# A nanobody against phosphopantetheine adenylyltransferase

How does a protein grip a surface that mixes charged side chains, exposed backbone and greasy patches? Every polar group it buries gives up water and needs a new partner. That is the problem posed by this site on phosphopantetheine adenylyltransferase from Bacteroidales, an enzyme of coenzyme A biosynthesis. All the structures and binding effects here come from computation, not measurement.

The target: MTQVSTNKRTALFPGTFNPFTAGHADIARRGLAIFDELIIGVGINASKPKADAEAVLEPIRRLFAGEPRIRVEAYSGLTVDAARQFGATALLRGVRSAKDYDYERDMADINHQLSGIESVILFSKPELGAISSSVVRELQAYGVDTSAFLPK

The starting nanobody: QVQLQESGGGLVQAGSSLRLACAATGSTYPIDNMGWYRQAPGKQRGMVAIILDIGRAFYADSVKGRFTISRDNAKNTVYLQMNSLKPEDTATYYCHADLNYGFSNDGNEENYWGQGTQVTVSS

Predicted starting complex, target first:
């Protein structure tokens, strides 16, 4: 170690993550090729029971227990406020499609106007991008085995 | 606004086949997932089959091996080939389609349903 600056690049990867999917895990892991640290921020409605929030957080924390560069936190309110609170200087997002891109472009512009925080986008692998949390929940409700869509 | 139009229902004898089709119109984007659900009188609507935009399909146990879902993404159309029909398959069949906005944000989804097409299987 030299006397070189310890200027770390920390990103917030925000989402509802219910559940956290193999696609989300892929983006998070690839984010560590760009950033020194990553915060997986689980956006919650403050009116929801605390136990419901922990049910989302605990599997993600368990998944990354061996990765000290990833921290998992709950937040409510504006994502850019959470980024500042957690010490993140960028937002990390994924894109599966042109539809996601249009959405993420708009959100990136708004977040930048509000805060000056830049958004960094990674493109999902095609086979992982077809998976959404809502599809996983729908299949689970009908008893379909969804283990292939969840991270390892 | 996305609209779904089902076709191909009807009255058939047990053991017969039918092919349902559902065309989605009015979408700026390719539809993410499509599916078929059914509801018999007095019963809750239940999943029959779901097909992802990449073509991977999932089926209810009661129809596995008899029904095949497929899609033509260029036409935003989903099909249900129903073989070896049984009286228990009698129901209104509904087409479903979704558009999910944002990679990791639930609640930014749009769900669309068709008006339904009747399938009646006589013994």
């Amino acid at each position: 170690m030299t006397q070189v600056s310890t200027n770390k690049r920390t990103a917030l990867f925000p989402g509802t993550f219910n559940p956290f999917t193999a696609g989300h895990a892929d983006i998070a892991r690839r984010g560590l090729a760009i950033f020194d640290e990553l915060i997986i921020g689980v956006g919650i409605n403050a009116s929801k029971p605390k136990a419901d929030a922990e049910a989302v957080l605990e599997p993600i924390r368990r998944l990354f227990a061996g990765e000290p560069r990833i921290r998992v936190e709950a937040y409510s309110g504006l994502t850019v406020d959470a980024a500042r609170q957690f010490g993140a200087t960028a937002l990390l997002r994924g894109v599966r499609s042109a539809k996601d891109y249009d959405y993420e472009r708009d959100m990136a512009d708004i977040n930048h106007q509000l805060s000056g925080i830049e958004s960094v986008i990674l493109f999902s692998k095609p086979e992982l991008g077809a998976i959404s949390s809502s599809v996983v929940r729908e299949l689970q409700a009908y008893g379909v085995d969804t283990s292939a869509f969840l991270p390892k | 606004q996305v609209q779904l139009q089902e076709s191909g229902g009807g009255l058939v004898q047990a053991g017969s086949s039918l092919r349902l089709a559902c065309a989605a119109t009015g979408s700026t984007y390719p539809i993410d997932n499509m599916g078929w659900y059914r509801q018999a009188p007095g019963k809750q609507r239940g999943m029959v089959a779901i097909i992802l935009d990449i073509g991977r399909a999932f089926y209810a146990d009661s129809v596995k091996g008899r029904f095949t879902i497929s899609r033509d993404n260029a036409k935003n159309t989903v099909y249900l080939q129903m073989n070896s029909l049984k009286p228990e398959d009698t129901a209104t069949y509904y087409c479903h389609a979704d558009l999910n906005y944002g990679f990791s944000n639930d609640g930014n989804e749009e769900n669309y349903w068709g008006q339904g097409t009747q399938v009646t299987v006589s013994s």

Numbering runs sequentially along each chain, without an antibody scheme. Every change is made in the binder, on the best design so far, called the parent. At the start, the binder's CDR3 loop lies among target T16, H24, R93 and Y103, CDR1 meets target K99, and CDR2 and the framework cover target L139, Y142 and F149.

## The CDR1 edge and the hydrophobic contacts

In what direction, if any, would T28K move binding, given that this CDR1 threonine has no lasting contact with the target? No direction; predicted binding stays about where it is. The lysine finds no partner either, which probably explains the indifference, and the parent is kept.

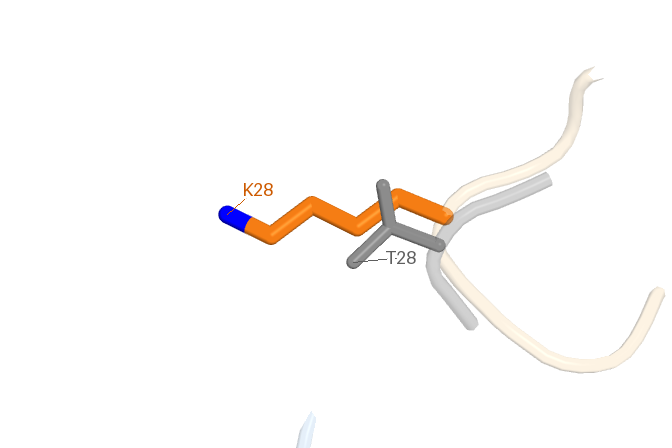
T28K, with the old side chain gray and the new one orange; target residues, blue in the close-ups, are too distant to appear here. Dashes in these pictures mark polar contacts in a single prediction; the text goes by what most predictions agree on, which may be fewer bonds.

Binder F58 rests on target L139, V144 and F149, while binder F103 nestles among target F13, G23, H24, I27, G94 and R96. Before we put F58L/F103M on the order sheet, does it hurt binding? Yes, predicted binding suffers, and the variant is dropped. Leucine no longer reaches target V144, methionine misses target F13, and binder S104 loses hydrogen bonds. The flat rings may fill these spaces better, though we cannot tell which change is responsible.

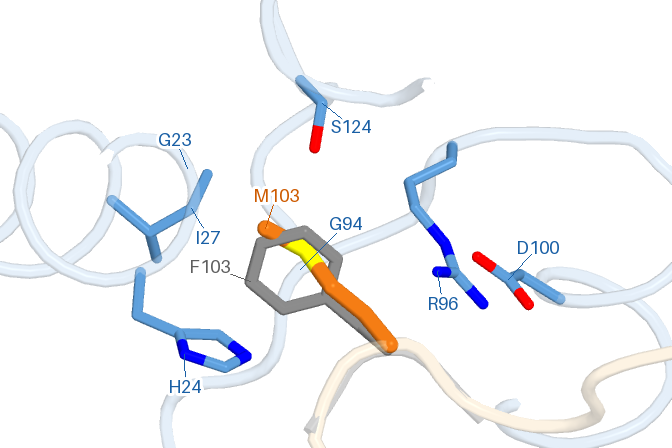
F103M among target G23, H24, I27, G94 and R96.

## CDR3 around target R93 and Y103

In CDR2, R56 leans on target F149; in CDR3, G102 hydrogen-bonds through its backbone to target R96 and D100. Should we expect R56L/G102S to boost binding? Yes, a boost is predicted, and this variant becomes the parent. Leucine keeps the contact with target F149. Serine gives up the bond to target D100, but keeps R96, bonds to R93 and touches Y103, while binder N100 also engages target R96. A small hydroxyl plausibly suits this polar spot, and leucine the aromatic one, but the pair alone cannot divide the credit.

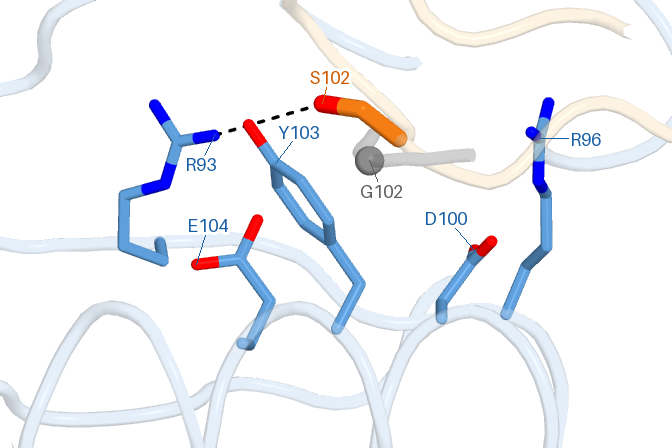
G102S beside target R93, R96, D100 and Y103.

Binder S104 hydrogen-bonds to target P14, T16 and R93 and lies against F17. Does S104Y hurt binding? Yes, it does in the model, so serine stays. The tyrosine keeps the backbone bonds to target T16, spreads across F13, F17 and H24, and bonds to G94, but the hydrogen bonds to P14 and R93 vanish. The extra bulk apparently fails to repay those polar links.

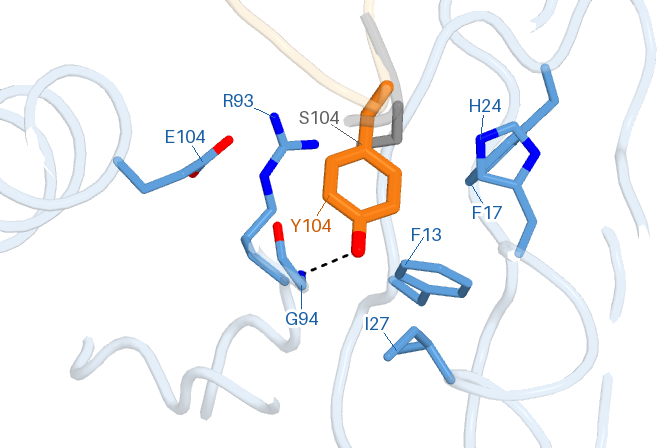
S104Y surrounded by target F13, F17, H24, R93 and G94.

Farther along CDR3, N108 sits against target Y103. With N108A, does the binder become less sticky? No, it is predicted to become stickier, and this is the new parent. Alanine still touches target Y103, and binder E109 gains a hydrogen bond to target S134, although some contacts elsewhere fade. Perhaps a methyl group offers the ring enough surface without the cost of taking an amide out of water.

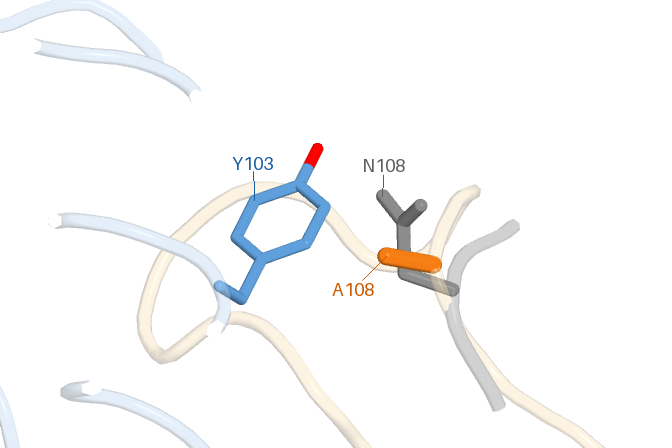
N108A next to target Y103.

Binder N100 bonds through its backbone to target R96 and K99, and binder S102 engages target R93, R96 and Y103. Which way, if any, would N100Y/S102G move binding? Sharply downward, by prediction, and the parent stands. Tyrosine reaches target S132, S134 and V135, but glycine lets go of R93 and Y103. Binder D106 also leaves target T16, pairing with R93 near the like-charged E104. The lost hydroxyl, the added ring or both may be unsettling the loop.

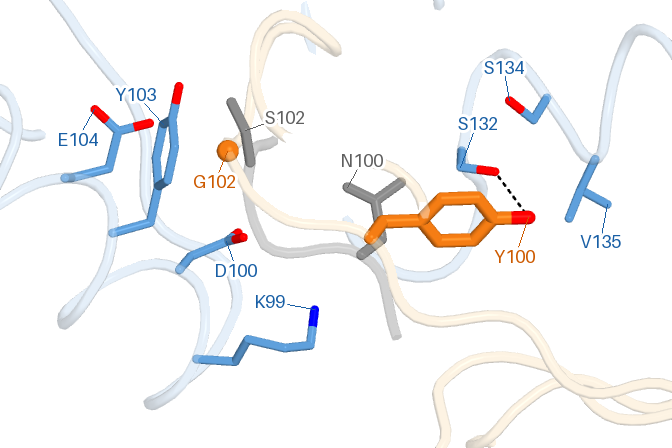
N100Y/S102G with target K99, Y103, S132, S134 and V135.

## Where the loops meet the target's helices

CDR1's N33 only grazes target A130, S132 and V135, while CDR3's Y101 lies on target K99 and Y103. Before we order N33Q/Y101D, will it hurt binding? Yes, predicted binding suffers badly, and neither change is kept. The variant cannot be placed reliably on the target, so there are no new contacts to read. Trading a ring for a short carboxylate could be costly, as could lengthening residue 33.

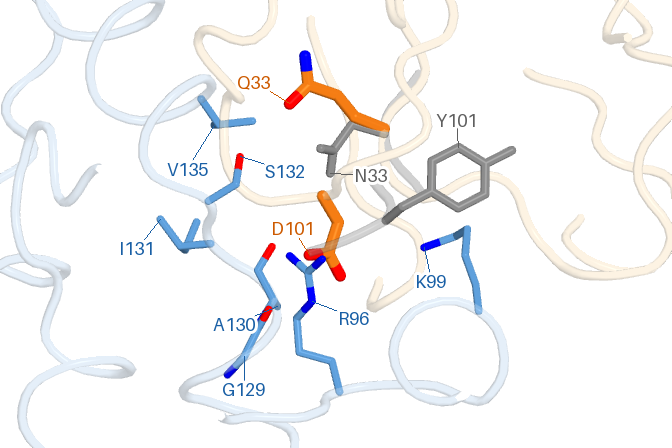
N33Q/Y101D laid onto the parent's pose, near target R96, K99, A130, S132 and V135.

In CDR2, L52 covers target A130 and I131, and binder S102 still holds target R93. Should we expect a boost from L52F/S102K? No, expect a steep decline, which leaves the parent in place. No trustworthy complex emerges. A long, positive lysine near target R93 and R96 is one suspect, and crowding by the phenylalanine is another.

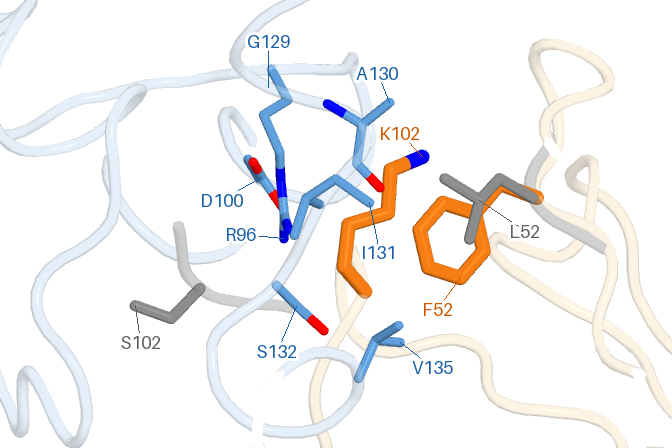
L52F/S102K overlaid on the parent's pose, with target R96, D100, A130 and I131.

Binder D32 forms a salt bridge from CDR1 to target K99, and binder L56 rests on target F149. Does D32S/L56R hurt binding? Yes, the predicted harm is large, and the variant is set aside. Serine finds no steady partner, arginine only brushes target F149, and binder N100 loses its backbone bond to target K99. The missing charge pair is a likely contributor, but the thinner hydrophobic contact may matter too.

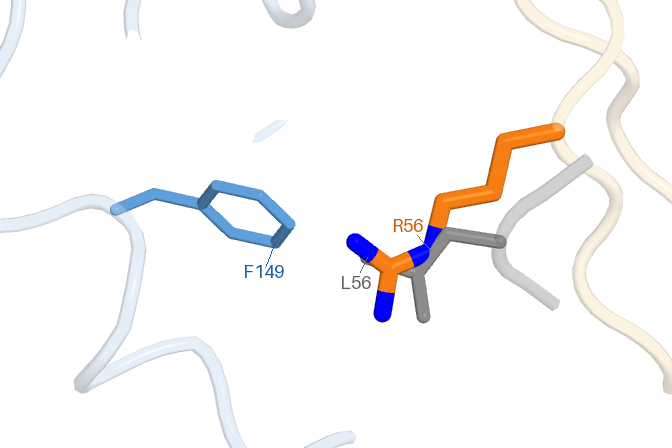
L56R beside target F149.

Return to binder S102, with its bonds to target R93 and R96 and its contact with Y103. With S102L alone, does the binder become less sticky? Yes, far less sticky in the model, so serine remains. Leucine loses all those partners, instead touching target G129 and bonding through its backbone to D100. Binder F103 also loses its bond to target H24. A larger side chain that cannot hydrogen-bond seems to force the loop to sit differently.

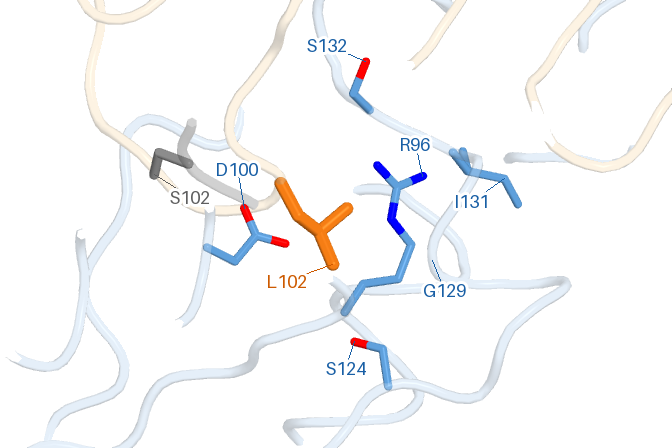
S102L with the parent laid onto the new pose, near target R96, D100 and G129.

CDR1's P30 just skims target K99, and CDR2's A57 makes no consistent contact. In what direction would P30I/A57G move binding? Neither; the prediction hardly shifts, and the parent is retained. Isoleucine skims the same lysine and glycine stays clear of the target. Both positions are probably too peripheral for these changes to count.

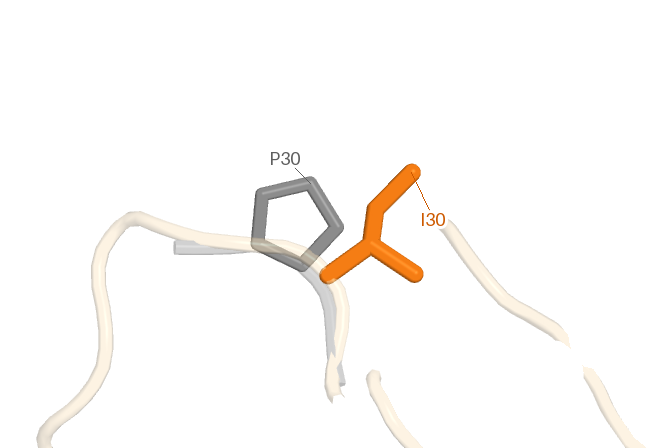
P30I, with no target residue near enough to be drawn.

## The CDR3 pocket and its flanks

Binder S102 and S104 both hydrogen-bond to target R93, and the latter also holds target P14 and T16. Before S102M/S104G goes on the order sheet, does it hurt binding? Yes, computed binding falls heavily, and both serines stay. Methionine takes up contacts with target G23, H24 and R96 that binder F103 loses, while glycine scarcely reaches target R93. This suggests a loop that has slipped in its pocket, through either change or both.

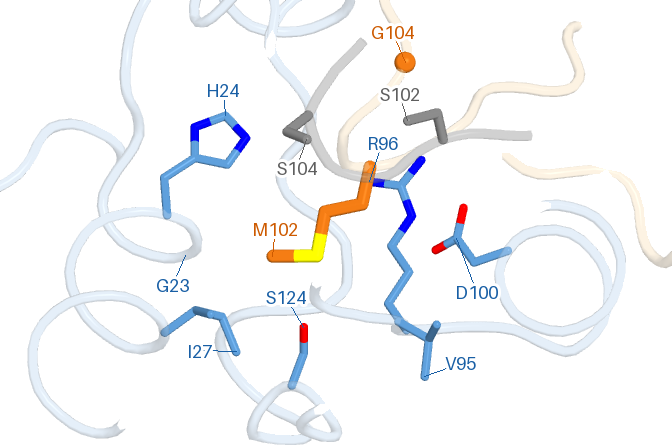
S102M/S104G with the parent laid onto the new pose, among target G23, H24, R96, D100 and S124.

Binder F58 presses on target L139 and F149, and CDR3's L99 lies along target K99. Should we expect F58K/L99H to boost binding? No, a severe decline is predicted, and the parent carries on. The model settles on no dependable arrangement, so only general chemistry can guide us. Lysine would bring a charge to a greasy patch, and histidine may be a poorer partner than leucine for the target lysine's hydrocarbon stem.

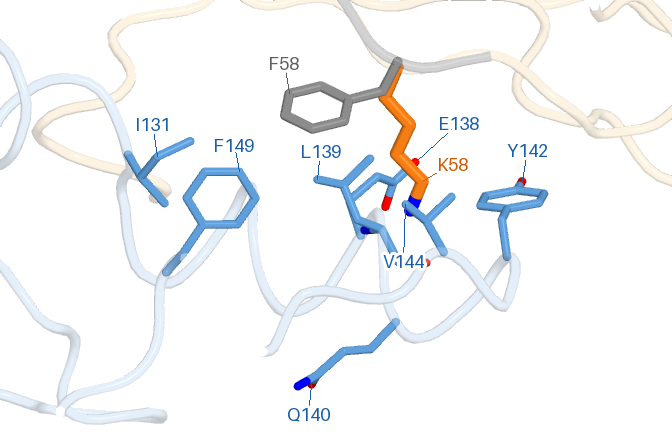
F58K overlaid on the parent's pose, facing target L139, Y142, V144 and F149.

Now take S102G by itself, removing the side chain that lies by target R93 and Y103. Does it hurt binding? Yes, greatly, according to the prediction, so it is not adopted. Glycine makes backbone bonds to target R96 and D100 but loses R93 and Y103, and binder A108 also parts from that tyrosine. This isolates the serine's value in the current parent. It likely works by being small enough to fit while still offering a hydrogen bond.

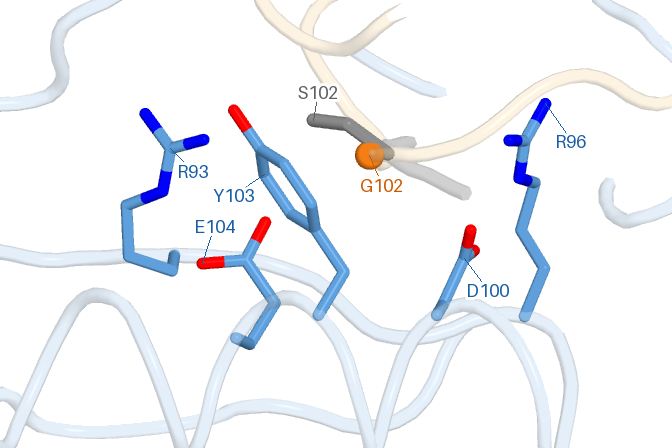
S102G beside target R93, R96, D100 and Y103.

Binder Y101 lies across target K99 and Y103. With Y101R, does the binder become less sticky? No, it is predicted to be about equally sticky, and the parent keeps its tyrosine. Arginine touches the same target residues, so its long stem and flat tip can apparently stand in for the ring.

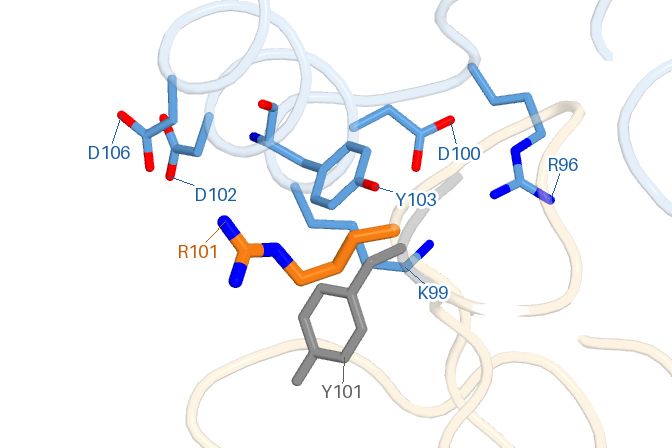
Y101R near target R96, K99, D102 and Y103.

Binder D106 hydrogen-bonds to target T16 through both side chain and backbone, and forms a salt bridge with target R137. In what direction, if any, would D106G move binding? Far downward in the prediction, so aspartate is kept. Glycine retains only the backbone bond to target T16, and binder S102 and S104 lose backbone bonds of their own. The carboxylate probably anchors this stretch of loop, and glycine's flexibility may add to the loss.

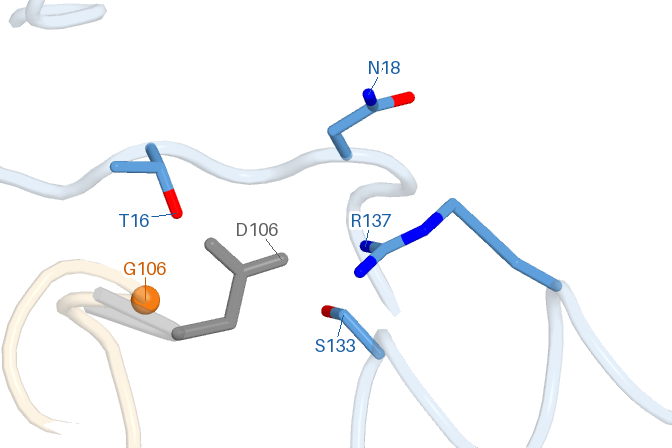
D106G with target T16, N18, S133 and R137.

## The whole interface

The best design overall carries R56L/G102S/N108A. It is predicted to bind far better than the starting nanobody, and its interface is modelled with confidence.

Its sequence: QVQLQESGGGLVQAGSSLRLACAATGSTYPIDNMGWYRQAPGKQRGMVAIILDIGLAFYADSVKGRFTISRDNAKNTVYLQMNSLKPEDTATYYCHADLNYSFSNDGAEENYWGQGTQVTVSS

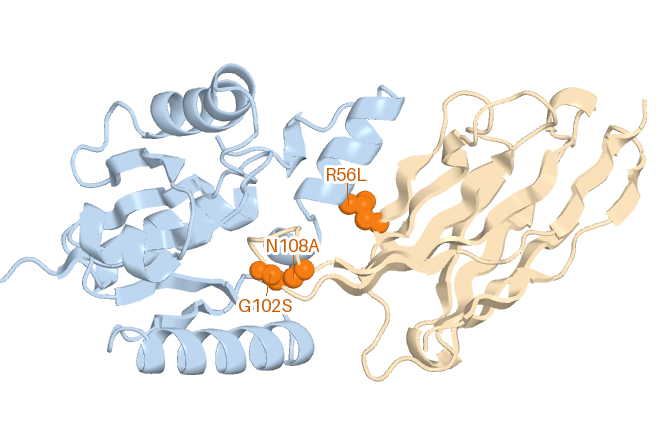
The final complex, with the target pale blue, the binder pale orange and the side chains changed by R56L/G102S/N108A as orange spheres.

What, then, does this target want? The predictions favor a CDR3 with short, well-placed polar side chains: serines at binder positions 102 and 104 to engage target R93, and aspartate at 106 for target T16 and R137. Beside target Y103, they prefer alanine to asparagine at binder position 108 and accept either tyrosine or arginine at 101.

On the less direct evidence of paired changes, they also favor phenylalanine at binder positions 58 and 103, leucine at 56 against target F149, and aspartate at 32 opposite target K99. The changes tried at binder positions 28, 30 and 57 make little predicted difference.

They argue against glycine or a long side chain at 102, a bulky ring at 104, losing the carboxylate at 106 and, more tentatively, placing charge on the hydrophobic patch around target L139 and F149. Above all, they favor preserving the loop's hydrogen bonds to the target over trading them for more contact surface.